# Fitting a nanobody to a DUF4365 protein

How do you grip a protein surface that mixes aromatic rings with acidic side chains? Rings reward close, water-excluding contact, while carboxylates are costly to bury without a polar partner. This site on a DUF4365 domain-containing protein from Bacillales has both, with largely hydrophobic strands bordered by aspartate-bearing loops.

The target sequence: MQFVTTPGVERLGSRDWNLIITIVTRLYQDNEYFLSFEAKTGNTVVTDGNENHLCTIDKLIFPPYVKVWAIYGDDGNSKYYTFLLPEEY

The starting nanobody (VHH): QVQLVESGGGLVQAGGSLRLSCAASGFKYGVWRMEWYRQAPGKEREGGAVASSSGHGTRYADSVKGRFTISRDNAKNTVYLQMNSLKPEDTAVYYCNVRTPAGGGYFEDYWGQGTQVTVSA

In silico complex, binder last:
């Protein structure tokens, strides 16, 4: 499993990628192919592409002024999640 | 194989309505952005979507806002464009577009063959 970032996500600065990868790998096992990360009251809320709640993390993973998406892909050679800002989509 | 099939175009009098459909198949892990574009006779395809449906919700070009409505049936991977109060300037070939992440931080666009909409005065 590869984890890929867009320029917009890279410009957010240093992130706890070990924690993010752990969360995403767990949700992949539940067949969650679209993930939305959004800050709420000092926590990070993760939803699917239909705004259903998946989990809440007791810390800010990304800055509170952004929403970050992680979208699964498989090109036959690699399995990957692409982390992007919604405006980059 | 990935396929986008548009339907629902035709000839209609000004003020009338049409409903376009775009059926997406071959996308194993879901379709998260679907858009409609149009190309008027003798012109280049408009550079922006006429209507867009994504995790951002819906967006419309100013020229169609209030008249066109995009909606989705996720169970069928199908997007609809309800076109009301049609004007002769809405005459165009309407194209469905899907964008997906292609790995390495890039995106890939898929296009249908288009469906003709003709609005007579």
């Amino acid at each position: 499993m590869q984890f890929v970032t867009t320029p917009g996500v890279e410009r957010l600065g240093s992130r706890d990628w070990n924690l993010i990868i752990t969360i995403v790998t767990r949700l992949y096992q539940d067949n969650e192919y679209f993930l939305s990360f959004e800050a709420k009251t000092g926590n990070t809320v993760v939803t699917d592409g239909n705004e259903n709640h998946l989990c809440t993390i007791d810390k800010l993973i990304f800055p509170p002024y952004v929403k970050v998406w992680a979208i699964y892909g498989d090109d036959g050679n690699s399995k990957y999640y692409t982390f992007l800002l919604p405006e980059e989509y | 194989q990935v396929q986008l099939v548009e339907s629902g175009g035709g000839l209609v009098q000004a003020g009338g309505s049409l409903r376009l459909s775009c059926a997406a198949s071959g996308f194993k892990y879901g379709v998260w952005r679907m858009e409609w574009y149009r190309q008027a006779p003798g012109k280049e395809r408009e550079g922006g979507a006429v209507a867009s449906s994504s995790g951002h919700g819906t967006r419309y070009a100013d020229s169609v806002k209030g008249r066109f409505t995009i909606s989705r049936d996720n169970a069928k991977n199908t997007v609809y464009l309800q076109m009301n109060s049609l004007k002769p300037e809405d005459t165009a070939v309407y194209y469905c577009n899907v964008r997906t992440p292609a790995g390495g931080g890039y995106f890939e666009d898929y296009w249908g063959q288009g469906t003709q909409v003709t609005v007579s005065a």

Residues are numbered sequentially along each chain, not by an antibody scheme. Every structure and outcome here is a computer prediction, and none has been measured. Each candidate makes one swap in the incumbent, the best design so far, and is compared with it.

## CDR3 along the strands and C-terminus

Problem: The binder's A102, in CDR3, only grazes the target's Y80. What does A102P do?

Solution: It brings a large predicted loss, and alanine stays. The candidate has no reliable modelled placement on the target. Proline restricts the backbone and removes an amide hydrogen, so it may distort the loop even from a position with little contact.

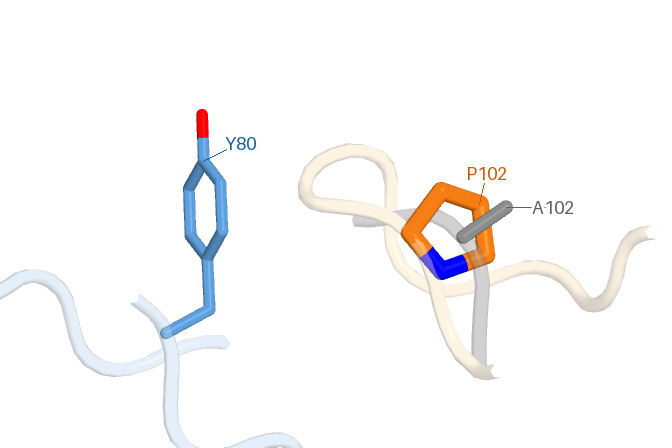
A102P beside target Y80, with the old side chain in gray, the new one in orange and the target in blue. The close-ups each come from a single predicted structure, whose polar contacts are dashed; the description keeps to bonds found in a majority of the models.

Problem: R99, also in CDR3, lies against the target's last residue, Y89, and shares a backbone hydrogen bond with it. How does R99Q fare?

Solution: The swap is predicted to impair binding severely and is dropped. No trustworthy complex emerges. Glutamine offers the same backbone groups, which suggests that arginine's side chain matters here.

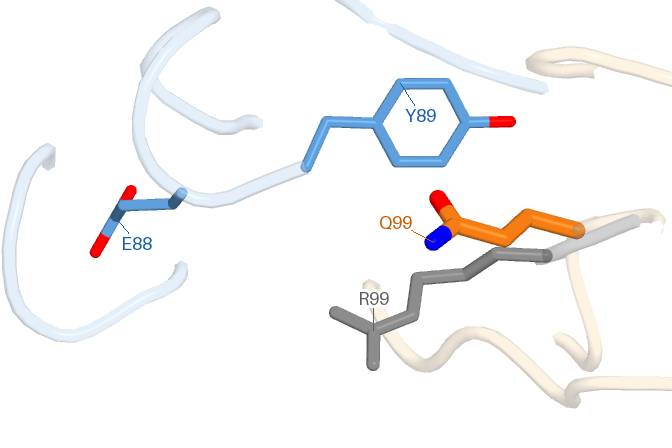
R99Q overlaid on the incumbent's pose, with target E88 and Y89.

Problem: CDR3's F107 nestles against the target's L84, E88 and Y89. What happens with F107L?

Solution: The predicted loss is large, so phenylalanine remains. Leucine's contacts cannot be assigned with confidence. It is hydrophobic too, but a smaller, branched side chain probably covers this patch less well than a flat ring.

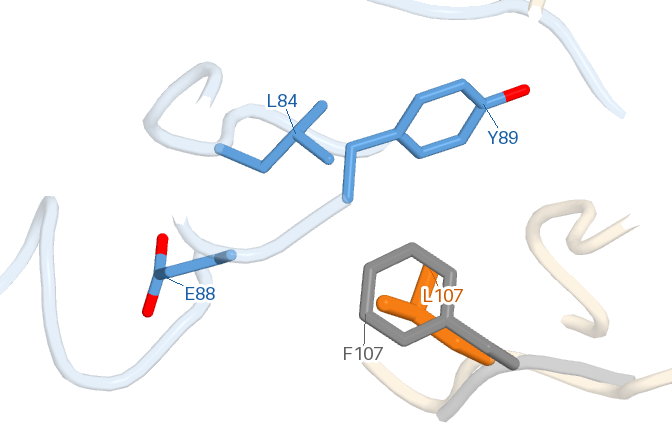
F107L among target L84, E88 and Y89.

Problem: G103 in CDR3 makes a backbone hydrogen bond to the target's Y80. What comes of adding a long, charged side chain with G103K?

Solution: The swap is predicted to be harmless, with binding about unchanged, and the incumbent stands. Lysine keeps the backbone bond, rests against target S78 and Y80, and hydrogen-bonds to S78. There appears to be room for it, though the new contacts may only just repay the cost of ordering a flexible chain.

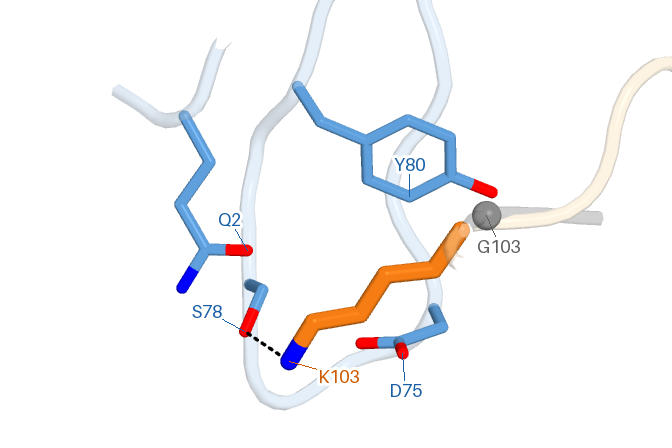
G103K with target Q2, D75, S78 and Y80.

## CDR1, CDR2 and the aromatic patches

Problem: In CDR2, G55 makes only glancing contact with the target's W69. How does G55R compare?

Solution: It is predicted to improve binding, and this candidate becomes the incumbent. Arginine stretches across target F34, G49 and W69 and hydrogen-bonds to the backbone of D48. The likely advantage is that one side chain both covers aromatic surface and reaches a polar partner at its edge.

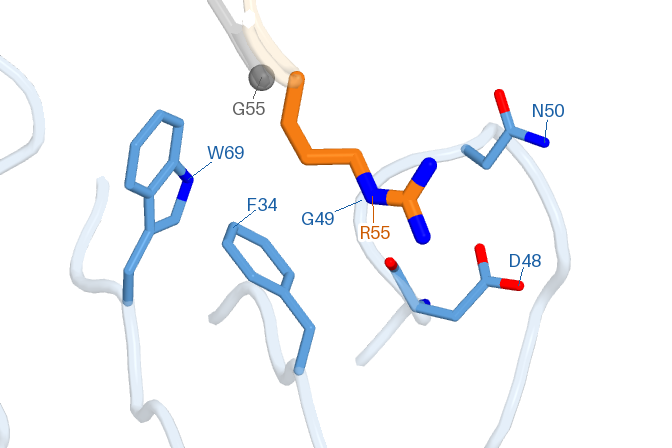
G55R with target F34, D48, G49, N50 and W69.

Problem: CDR1's Y29 sits against the target's Y33, Y72 and D74. What does a smaller ring, Y29H, do?

Solution: In this incumbent it is predicted to be very harmful, and it is set aside. The modelled complex is too uncertain to explain why. One possibility is that this design depends on the contacts of the larger ring.

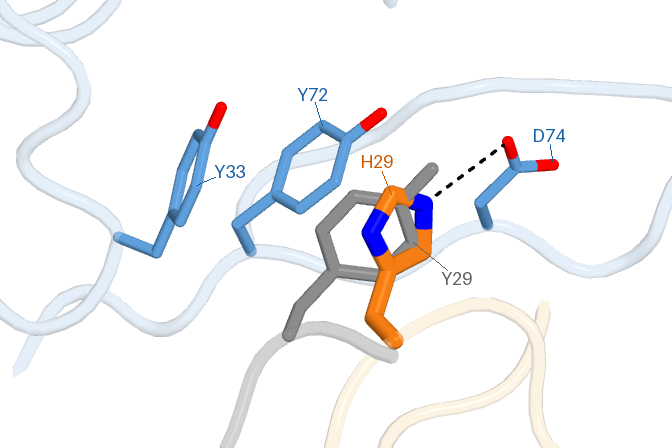
Y29H beside target Y33, Y72 and D74.

Problem: Y29L offers those same neighbours of the tyrosine, target Y33, Y72 and D74, an aliphatic side chain. How does it fare?

Solution: A large predicted loss leaves the incumbent in place. With no dependable structure, the reason is a guess, but hydrophobicity alone seems insufficient at this partly aromatic, partly acidic spot.

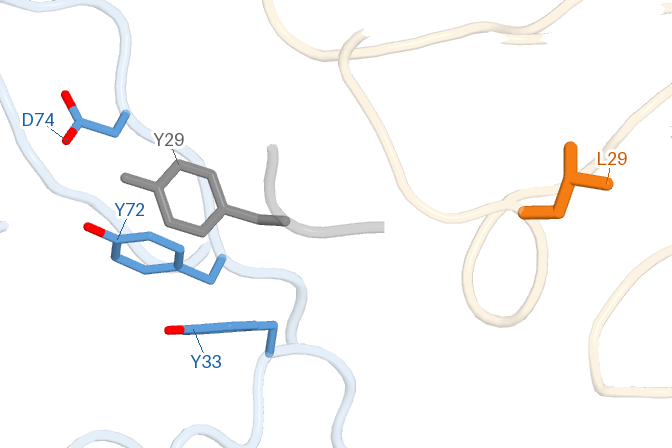
Y29L overlaid on the incumbent's pose, with target Y33, Y72 and D74.

Problem: Back in CDR2, S54 just brushes the target's W69. What follows from S54D?

Solution: Predicted binding falls sharply, so serine is kept. The candidate finds no convincing fit. Aspartate may be costly to strip of water beside a tryptophan, or it may draw the binder's neighbouring R55 out of position.

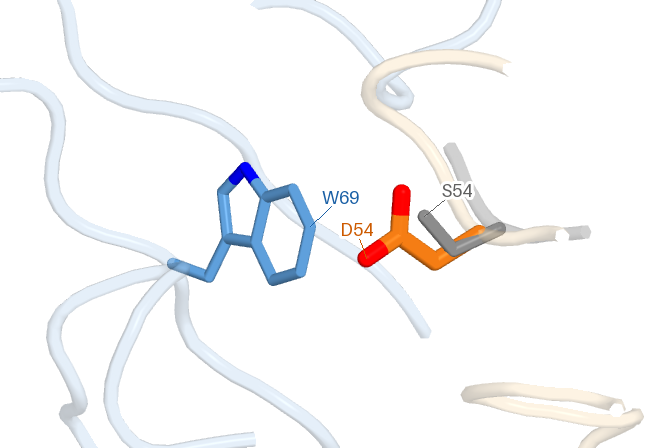
S54D overlaid on the incumbent's pose, with target W69.

Problem: The binder's R55 covers target F34, G49 and W69 and bonds to the D48 backbone. What does R55H make of this patch?

Solution: It is predicted to impair binding greatly, and arginine stays. No reliable new contacts can be read. Histidine is shorter and mostly neutral, so it probably cannot span the rings and still reach that backbone.

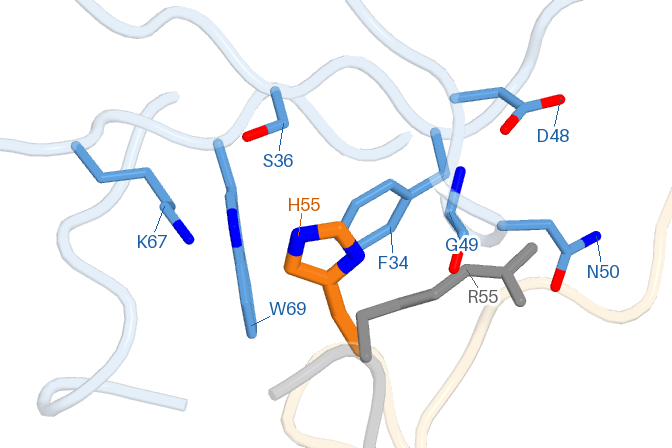
R55H with target residues including F34, D48, G49 and W69.

## Across the three binding loops

Problem: With R55 in the binder, F107 touches the target's T6 as well as L84, E88 and Y89. How does F107L do in this setting?

Solution: Once more the predicted loss is large, and the swap is discarded. The candidate again lacks a credible placement, suggesting that the added CDR2 contacts cannot make up for this ring.

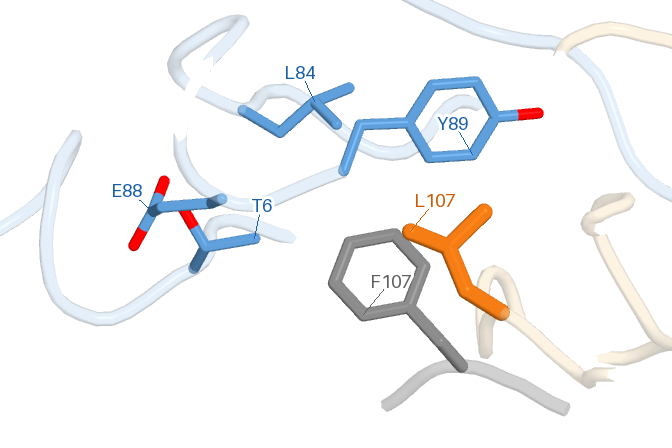
F107L overlaid on the incumbent's pose, with target T6, L84, E88 and Y89.

Problem: The binder's Y29 contacts an acid, target D74, along with Y33 and Y72. What does a positive charge, Y29R, bring?

Solution: It is predicted to be strongly harmful and is not kept. The complex is too uncertain to show any salt bridge. A nearby opposite charge is apparently not enough, perhaps because arginine's shape suits the spot poorly.

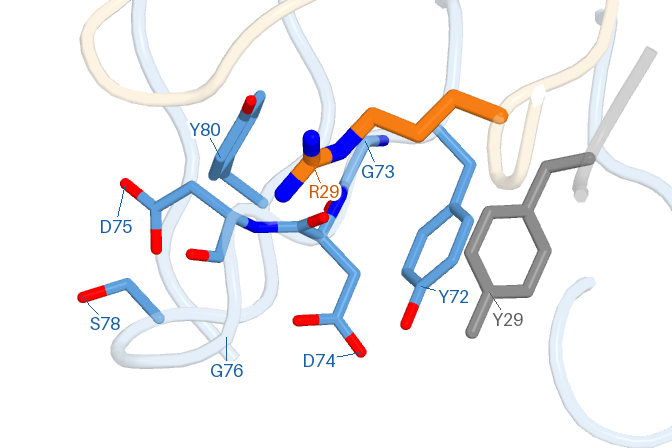
Y29R overlaid on the incumbent's pose, with target residues including Y72, D74, D75 and Y80.

Problem: G105 in CDR3 skims the target's V4, T5, T6 and T82. What happens when G105Y adds a ring there?

Solution: The result is a large predicted loss, and glycine remains. No well-defined binding arrangement appears. Tyrosine may be too bulky for the gap, or the loop may need glycine's backbone freedom.

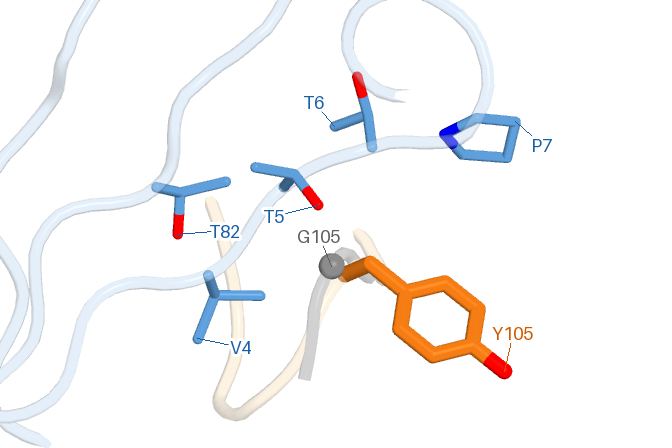
G105Y with target V4, T5, T6, P7 and T82.

Problem: The binder's R99 leans on target Y89 and shares a backbone hydrogen bond with it. How does the charge-preserving R99K compare?

Solution: It is predicted to impair binding heavily, so the incumbent holds. Lysine's position is unresolved. Since glutamine also loses, neither polarity nor charge seems sufficient, and arginine's flat guanidinium group may be what suits the tyrosine.

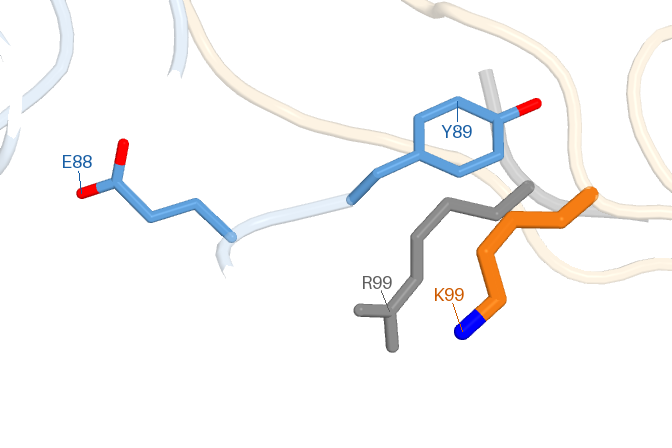
R99K beside target E88 and Y89.

Problem: R55K makes the same exchange in CDR2, where arginine meets target F34, G49, W69 and the D48 backbone. What is the effect?

Solution: A steep predicted loss rules it out. The model cannot place the candidate with confidence. Like histidine, lysine may add bulk that the original glycine lacks without matching arginine's combination of reach, flat surface and hydrogen bonding.

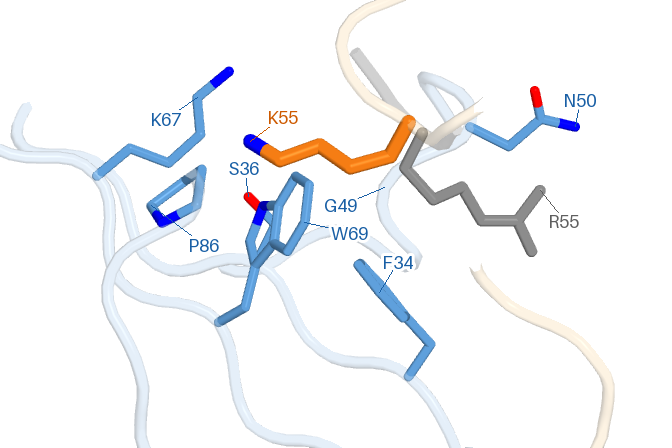
R55K overlaid on the incumbent's pose, with target residues including F34, G49 and W69.

## Around the target's D74 and D75

Problem: In the incumbent carrying R55, the binder's G103 has only faint contact with target Y80. What does G103K do here?

Solution: It gives a large predicted gain and becomes the incumbent. Lysine lies against target S78 and Y80, with a hydrogen bond to S78 and a backbone bond to Y80, and this time it also forms a salt bridge with D75. Elsewhere, binder H56 gains a hydrogen bond to the backbone of target P86, while binder P101 gains contact with target Y89 and loses a backbone bond to Y80. The swap is neutral without R55, so that arginine may seat the nanobody in a way that lets lysine reach the acid.

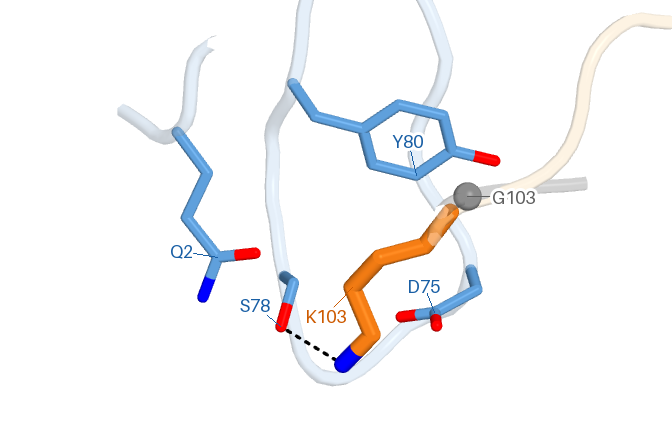
G103K with target Q2, D75, S78 and Y80.

Problem: With R55 and K103 both in the binder, Y29 still rests on target Y33, Y72 and D74. How does Y29H fare?

Solution: It is predicted to be helpful and is carried forward. Histidine contacts target Y72, G73 and D74. The binder's K28 gains contact with target D74 and G76, while its W32 loses contact with target Y89. The smaller ring may let CDR1 settle nearer the acidic loop. Only K103 separates this candidate from the earlier Y29H, so its hold on that loop plausibly makes the shift affordable.

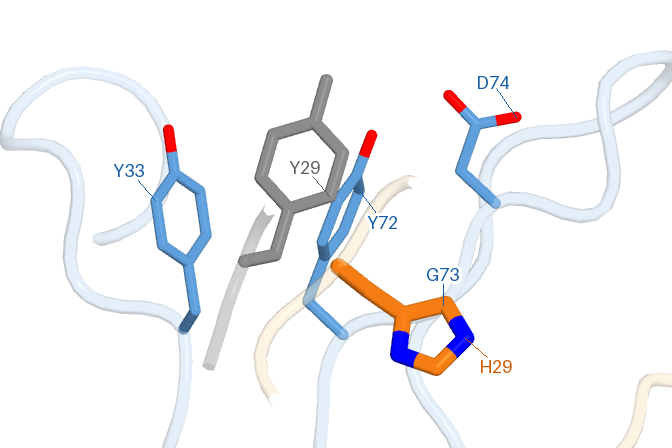
Y29H with target Y33, Y72, G73 and D74.

## The whole interface

The best design is Y29H/G55R/G103K, a large predicted gain over the start, with a confidently modelled interface.

Its sequence: QVQLVESGGGLVQAGGSLRLSCAASGFKHGVWRMEWYRQAPGKEREGGAVASSSRHGTRYADSVKGRFTISRDNAKNTVYLQMNSLKPEDTAVYYCNVRTPAKGGYFEDYWGQGTQVTVSA

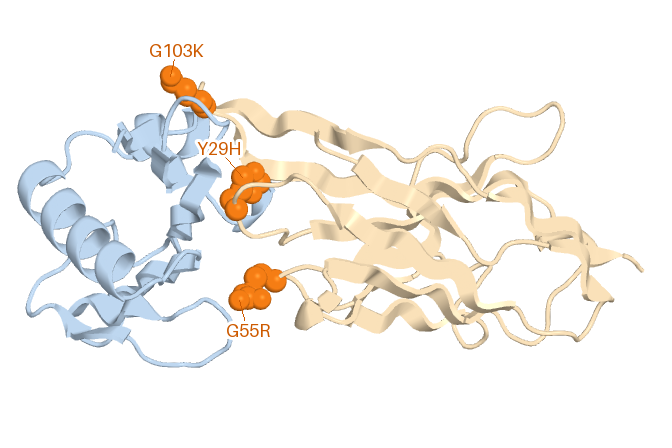
The final complex, with the target in pale blue, the binder in pale orange and the side chains of Y29H/G55R/G103K as orange spheres.

The predictions favor broad, flat side chains against this target's aromatic surface. On the binder, that means arginine at 99 and phenylalanine at 107 around target Y89, and arginine at 55 across target F34 and W69. Binder W32, R33, H56 and P101 also line the interface, though no swap tests them.

Near the target's acidic loop, the predictions favor lysine at binder position 103 once R55 is present, and histidine at 29 once K103 joins it. K103 keeps its contacts with target S78 and Y80 in the final model, but the D75 salt bridge is no longer seen, so charge pairing may be only part of its value. Without K103, tyrosine is the best residue tried at 29.

The predictions argue against seemingly conservative replacements for the binder's R55, R99 and F107. They also argue against proline at 102, aspartate at 54 and tyrosine at 105, where the small original residues are favored despite making so little contact.